# Side-chain replacements in a nanobody against a Bradyrhizobium Hpt domain-containing protein

The binder covers a largely helical surface of an Hpt domain-containing protein from Bradyrhizobium. Aliphatic side chains and a tyrosine lie there among charged and polar residues, with a short loop alongside. All structures and binding outcomes described here are computed predictions, and none has been measured.

Target sequence: MKDVETFDKDVLRQLISELGPEDTAEVLRAFLDDTNRKIAVLDTACPDPVLVRQEAHSIKSSAGTFGFLTLSMLASEVEQYALCMSPEQLKKATLSLRKIIEETVDFARSVLLAANMEIE

Starting nanobody sequence: QVQLQESGGGVVGPGGSLRLACAFSGRTSSNLDMAWFRQTPGEERDFVAAILSRLDVTSYGDFVEGRFTITRDNAKNTVNLQMNFLKPEDTADYYCAATLYVKDRNDYDYWGQGTQVTVSS

In silico complex, binder last:
């Protein structure tokens, strides 16, 4: 899972130090649920480029909060180019974003949450 | 470390065609966003084209006007720039550039040495 490997432990460790592992896990779960809902809304035959840009901006910021660099950086590229994409390119971009979200969710649940937010 | 080597430059008459190639290698070469830039003496570097590897999106500078096409060949680890309907004002040094993620259209981490394109009588 090459994209999941670009996870910034220092960012997440700082968040855990500020909130504690239980509260961080709660906000992480909320982020995962919200992010899945956003991409499901965007996964249509004809995505609206303005809506895609707005949701990509939100995902960029929230993914960055947890140190999910691959997701944050891809969302940043989608945000930057959404308004100049053709409908076909925009659909492809939302599918690419969905794939990385699924990988991030799997990593977060199987590694971070399963380990009770214990990271080295 | 990413290493970039341009080739395919040369001299061509107006209206002619050239195909530039950029060979790339390195630890993260398969995931790079790639671009072409050009520079004439005494001028600032101009953005020509980019190809975003993860999104498979291409973008072109306004002056291209549909004449150039950027493509990526992952089997050969090359990015190509097909240049058609060349004009004298396309005369420049052409540079290949790469970065892991594009944050700014003009801000790339790795650069080649350049290849000269001359469009003349």
């Amino acid at each position: 899972m090459k994209d999941v490997e670009t996870f910034d432990k220092d960012v997440l460790r700082q968040l855990i130090s500020e909130l504690g592992p239980e509260d961080t896990a709660e906000v992480l779960r909320a982020f995962l649920d919200d992010t899945n809902r956003k991409i499901a809304v965007l996964d249509t035959a004809c995505p609206d480029p303005v809506l895609v840009r707005q949701e990509a901006h939100s995902i960029k910021s929230s993914a960055g909060t947890f140190g999910f660099l691959t997701l944050s950086m891809l969302a940043s590229e989608v945000e930057q180019y959404a308004l100049c994409m053709s409908p076909e390119q925009l659909k492809k971009a939302t599918l690419s974003l969905r794939k990385i979200i699924e990988e991030t969710v799997d990593f977060a649940r199987s590694v971070l949450l399963a380990a009770n937010m214990e990271i080295e | 470390q990413v290493q970039l080597q341009e080739s395919g430059g040369g001299v061509v008459g107006p209206g002619g065609s050239l195909r530039l190639a950029c060979a790339f290698s390195g630890r993260t070469s398969s995931n790079l966003d790639m671009a072409w830039f050009r520079q004439t003496p005494g001028e600032e570097r101009d953005f020509v084209a980019a190809i975003l590897s993860r999104l498979d999106v291409t973008s072109y500078g306004d002056f291209v006007e549909g004449r150039f096409t950027i493509t990526r060949d992952n089997a050969k680890n090359t990015v190509n720039l097909q240049m058609n309907f060349l004009k004298p004002e396309d005369t420049a040094d052409y540079y290949c550039a790469a970065t892991l993620y594009v944050k700014d259209r003009n801000d790339y981490d790795y650069w080649g040495q350049g290849t000269q394109v001359t469009v003349s009588s």

Numbering is sequential along each chain and follows no antibody scheme. In the starting design, L55 of the binder's CDR2 rests among target L74, E77, V78 and A93, while binder L52 and S59 lie against target Y81. CDR3 touches target M73 through Y101 and hydrogen-bonds to target E77 and Q80 through its backbone. Each step modifies the best design so far.

## 1. R54K+D56E+T58R

Our model suggests that R54K+D56E+T58R hinders recognition of the target. In the starting CDR2, R54 forms a salt bridge with target E77 and a backbone hydrogen bond to target S96, D56 pairs with target K92, and T58 grazes target Q89.

The variant cannot be placed reliably on the target. Positions 54 and 56 keep their charges, so altered reach or the added positive charge at 58 may be responsible. The starting design is retained.

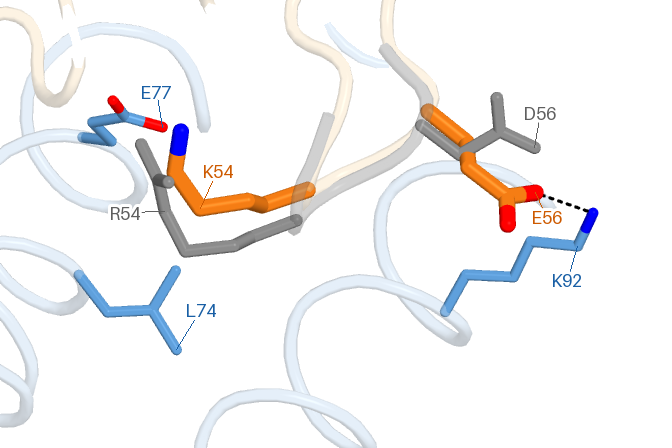
Binder R54K and D56E near target L74, E77 and K92, with old side chains in gray, new ones in orange and target residues in blue. The close-ups each come from a single predicted structure, whose polar contacts are dashed; only those that persist from model to model count as bonds in the text.

## 2. Y101W

The Y101W variant is predicted to form a tighter complex than the starting design. In CDR3, tyrosine lies against target M73 alone, whereas tryptophan also reaches target V4, T70, L74 and E77. The larger indole ring probably covers this partly hydrophobic patch more fully. Binder V57 also gains contact with target Q89, and Y101W is carried forward.

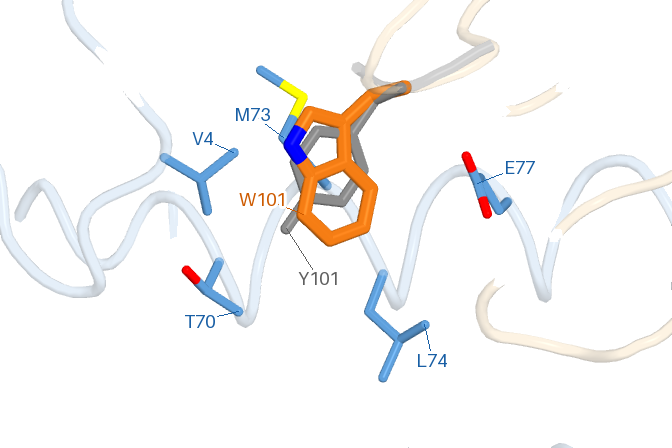
Binder Y101W with target V4, T70, M73, L74 and E77.

## 3. L55N

After L55N, the binder is expected to bind much more loosely. The CDR2 leucine sits among target L74, E77, V78 and A93, and with asparagine no dependable binding arrangement emerges. The two side chains are similar in size, but an amide would probably shed water without finding enough hydrogen-bond partners in this mostly nonpolar site. L55 stays.

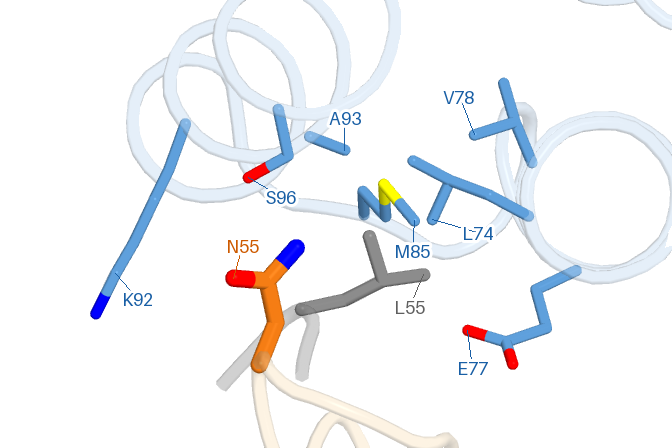
Binder L55N amid target residues including L74, E77, V78 and A93.

## 4. T28N+W101F+R105I

Our model suggests that T28N+W101F+R105I weakens recognition. Binder position 28, in CDR1, has no stable target contact before or after. In CDR3, F101 keeps most of the tryptophan's contacts but misses target V4, and I105 gives up the arginine's faint contact with target Q80 and Y81.

Elsewhere, binder L100 picks up target V4, and binder V57 replaces S59 against target Y81. These mixed gains and losses do not clearly explain the result. None of the replacements is kept.

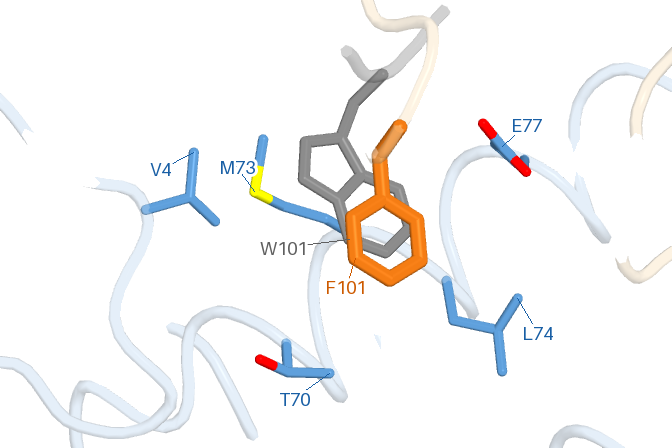
Binder W101F with target V4, T70, M73, L74 and E77.

## 5. L52D

The modelled complex with the L52D variant is far weaker than that of the best design so far. L52 in CDR2 leans on target Y81, and the variant has no well-defined position on the target. Aspartate offers the ring less nonpolar surface, and its charge may also be repelled by target E77. The leucine is retained.

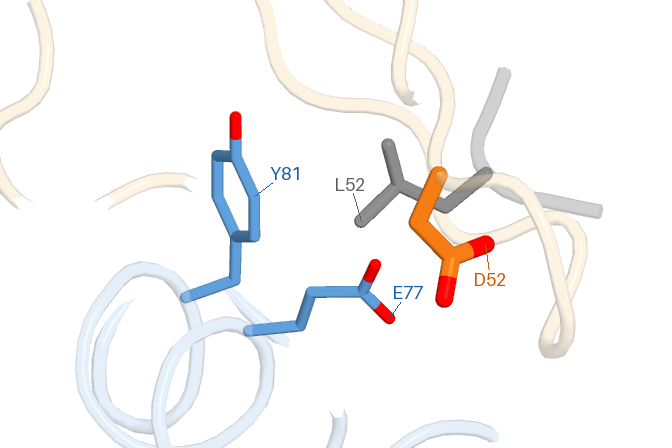
Binder L52D beside target E77 and Y81.

## 6. L52I+L55Y

After L52I+L55Y, the binder is predicted to bind more loosely. The replacements alter both the CDR2 contact with target Y81 and the one around target L74, V78 and A93, leaving the complex uncertain. Isoleucine branches closer to the backbone and tyrosine is much bulkier than leucine, so either could spoil the fit. Both are discarded.

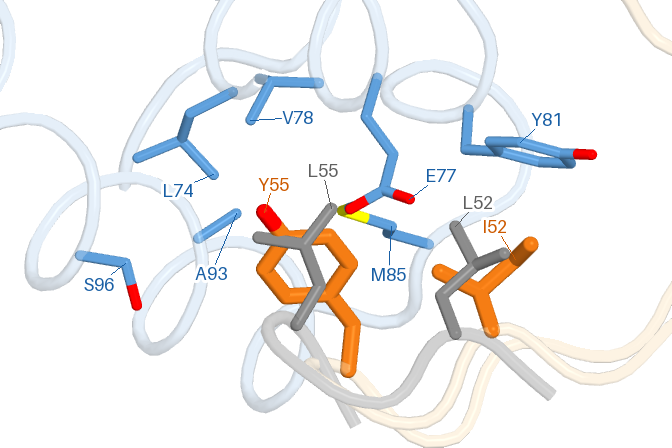
Binder L52I and L55Y with target residues including L74, V78, Y81 and A93.

## 7. L52Y+V57I

Our model suggests that L52Y+V57I greatly hinders recognition. Beforehand, binder L52 meets target Y81, and V57, also in CDR2, meets target M85 and Q89. Afterwards, no contacts can be assigned with confidence. Both side chains grow, which makes crowding plausible, although this step cannot locate it. The pair is dropped.

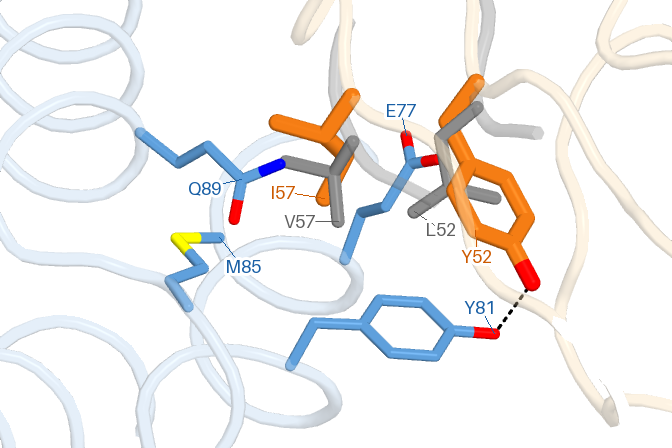
Binder L52Y and V57I with target E77, Y81, M85 and Q89.

## 8. L52Y

The L52Y variant is computed to bind far less tightly than the best design so far. The leucine's contact with target Y81 again gives way to an unreliable placement, so L52Y alone could account for step 7. An aromatic ring might in principle stack on target Y81, but the space here seems to suit a smaller, aliphatic group. L52 remains.

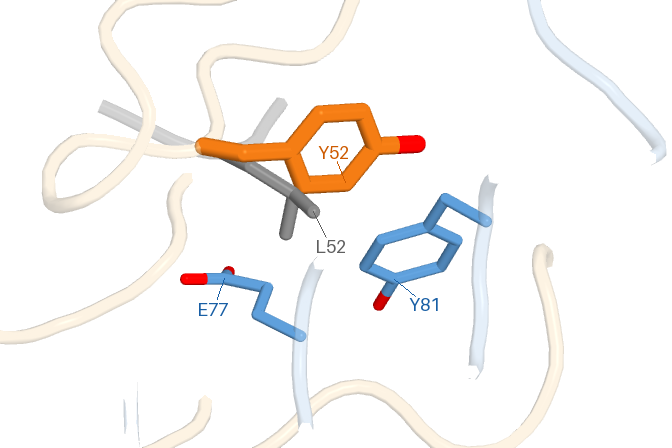
Binder L52Y beside target E77 and Y81.

## 9. L55I+T58F

After L55I+T58F, binding is expected to be looser. Binder L55 is well surrounded by target L74, E77, V78 and A93, while T58 only brushes target Q89. The variant's contacts are too uncertain to compare. Isoleucine preserves hydrophobicity, so shape may matter at 55, but the phenylalanine could equally be the cause. Neither is adopted.

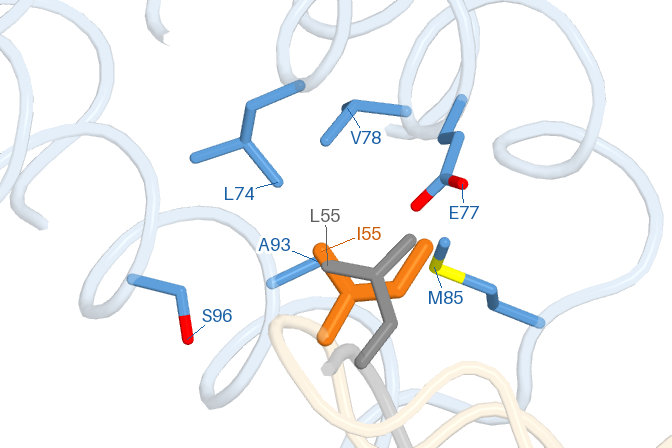
Binder L55I amid target residues including L74, E77, V78 and A93.

## 10. L52F+T58S+W101F

Our model suggests that L52F+T58S+W101F strongly impairs recognition. The original residues face target Y81, Q89 and the patch around M73, respectively, and the variant yields no trustworthy complex. A poorly fitting ring at binder position 52 would agree with step 8, although W101F also appears in the unfavorable step 4. The best design so far is unchanged.

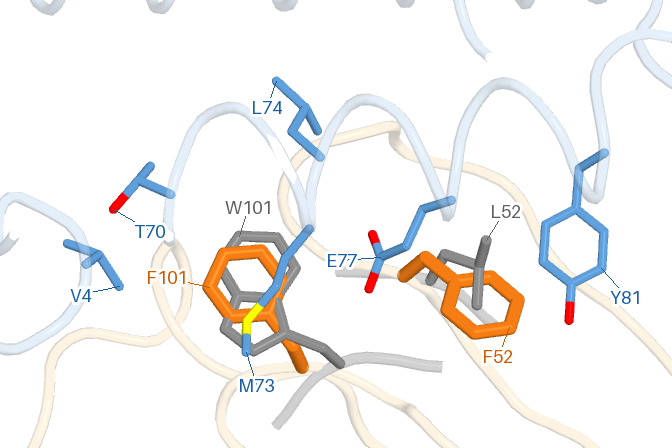
Binder L52F and W101F with target V4, T70, M73, L74, E77 and Y81.

## 11. V57S+T58Y+R105M

The V57S+T58Y+R105M variant is predicted to form a much tighter complex than the best design so far. Where binder V57 rested on target M85 and Q89, S57 hydrogen-bonds to the backbone and side chain of Q89 and touches target A93. Binder Y58 turns a marginal contact with the same glutamine into packing and hydrogen bonds, including through its backbone.

In CDR3, M105 settles against target Q80 and Y81, which arginine only skimmed, and makes a backbone hydrogen bond to Q80. A flexible, uncharged side chain plausibly suits the neighboring ring.

Target Y81 also gains packing from binder framework residue F47 and a hydrogen bond from binder Y108. The backbone of binder L55 bonds to target S96, while binder D56 loses its salt bridge with target K92. No single replacement can be credited, and all three are carried forward.

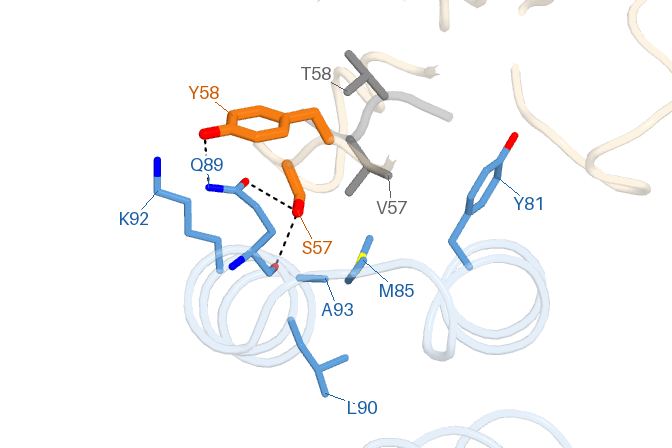
Binder V57S and T58Y with target Y81, M85, Q89, L90, K92 and A93.

## 12. Y58N

After Y58N, the binder is expected to bind more tightly. N58 keeps the CDR2 backbone hydrogen bond to target Q89 but loses the tyrosine's other interactions with it, and binder W101 moves off target V4. These losses do not explain the improvement, though they suggest that the ring at 58 is dispensable. N58 is kept.

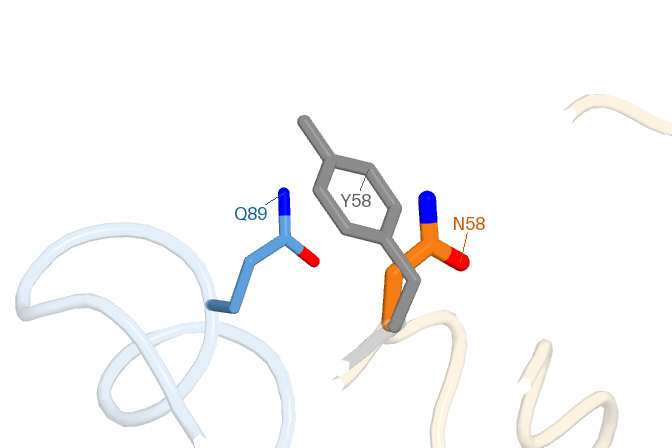
Binder Y58N beside target Q89.

## 13. D33N+S57A

Our model suggests that D33N+S57A enhances recognition. In CDR1, D33 holds a negative charge close to target E77, whereas the similarly shaped, neutral N33 hydrogen-bonds to it. Binder A57 gives up the serine's hydrogen bonds to target Q89 but stays against target A93. Binder V102 gains a backbone hydrogen bond to target Q80, and binder L55 loses packing against target S96.

Relief of charge repulsion is a plausible explanation, although neither replacement is tested alone. Both are carried forward.

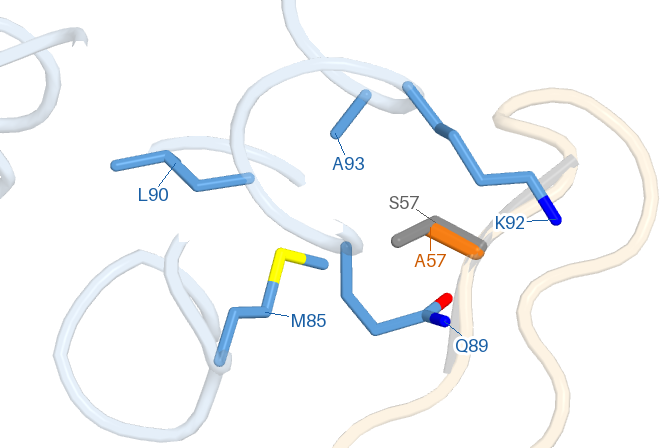
Binder S57A with target M85, Q89, L90, K92 and A93.

## 14. D56H+A57D+K103Y

The computed complex with the D56H+A57D+K103Y variant is far weaker than that of the best design so far. In that design, binder D56 again forms a salt bridge with target K92, A57 touches target A93, and the K103 backbone in CDR3 bonds to target Q80.

The variant's placement is unresolved. Histidine removes the negative partner of target K92, aspartate puts a charge at a small nonpolar contact, and tyrosine might disturb CDR3. Any of these could contribute, and all are discarded.

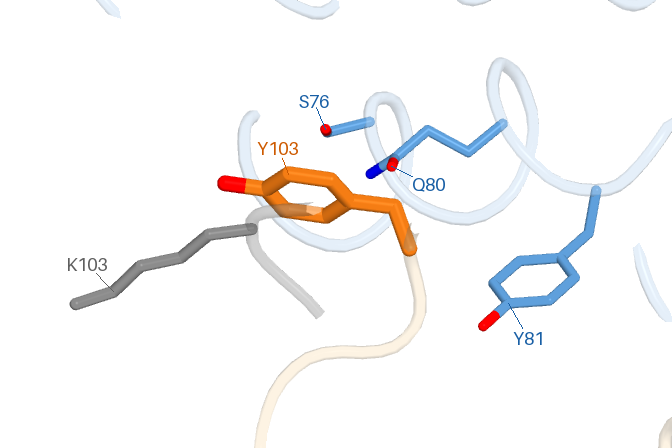
Binder K103Y, laid onto the earlier design's pose, with target S76, Q80 and Y81.

## 15. L52D+V102K

After L52D+V102K, the binder is predicted to bind much more loosely. Binder L52 and V102 both lie against target Y81, and V102, in CDR3, also touches target E77 and makes backbone hydrogen bonds to E77 and Q80. Lysine could conceivably pair with that glutamate, but no reliable complex emerges. L52D is already very unfavorable in step 5, so the effect of V102K remains unknown. Neither is kept.

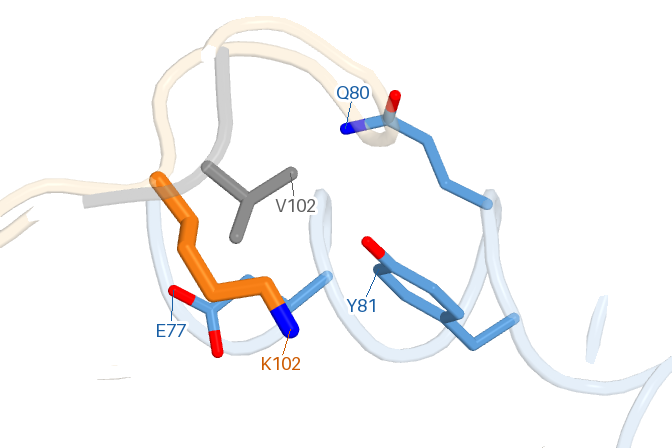
Binder V102K, laid onto the earlier design's pose, with target E77, Q80 and Y81.

## Final design and the target's preferences

The best design overall comes from step 13. It carries D33N+V57A+T58N+Y101W+R105M relative to the starting nanobody and is predicted to bind far better.

Final sequence: QVQLQESGGGVVGPGGSLRLACAFSGRTSSNLNMAWFRQTPGEERDFVAAILSRLDANSYGDFVEGRFTITRDNAKNTVNLQMNFLKPEDTADYYCAATLWVKDMNDYDYWGQGTQVTVSS

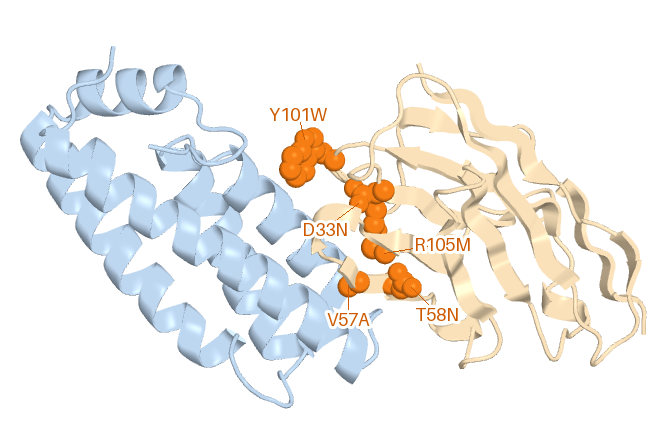
The final complex, with the target in pale blue, the binder in pale orange and side chains that differ from the start as orange spheres.

The predictions favor a hydrophobic center with closely fitted shapes. This means leucine at binder position 52 against target Y81, leucine at 55 among target L74, V78 and A93, and tryptophan at 101 over target T70, M73 and L74. Binder F47, S59, V102, M105 and Y108 further surround target Y81.

Around this center, the favored design has a neutral hydrogen-bonding residue at binder position 33 facing target E77, an aspartate at 56 facing target K92, and a small residue at 57 against target A93. Support for these choices, and for methionine at 105, comes only from combined replacements. Asparagine is preferred to tyrosine at 58, where the backbone bonds to target Q89, and the CDR3 backbone similarly engages target E77 and Q80.

The predictions disfavor aspartate or tyrosine at binder position 52 and asparagine at 55 most clearly. With less certainty, they also argue against reshaping either leucine, shrinking the ring at 101, or placing negative charge beside target E77 or A93.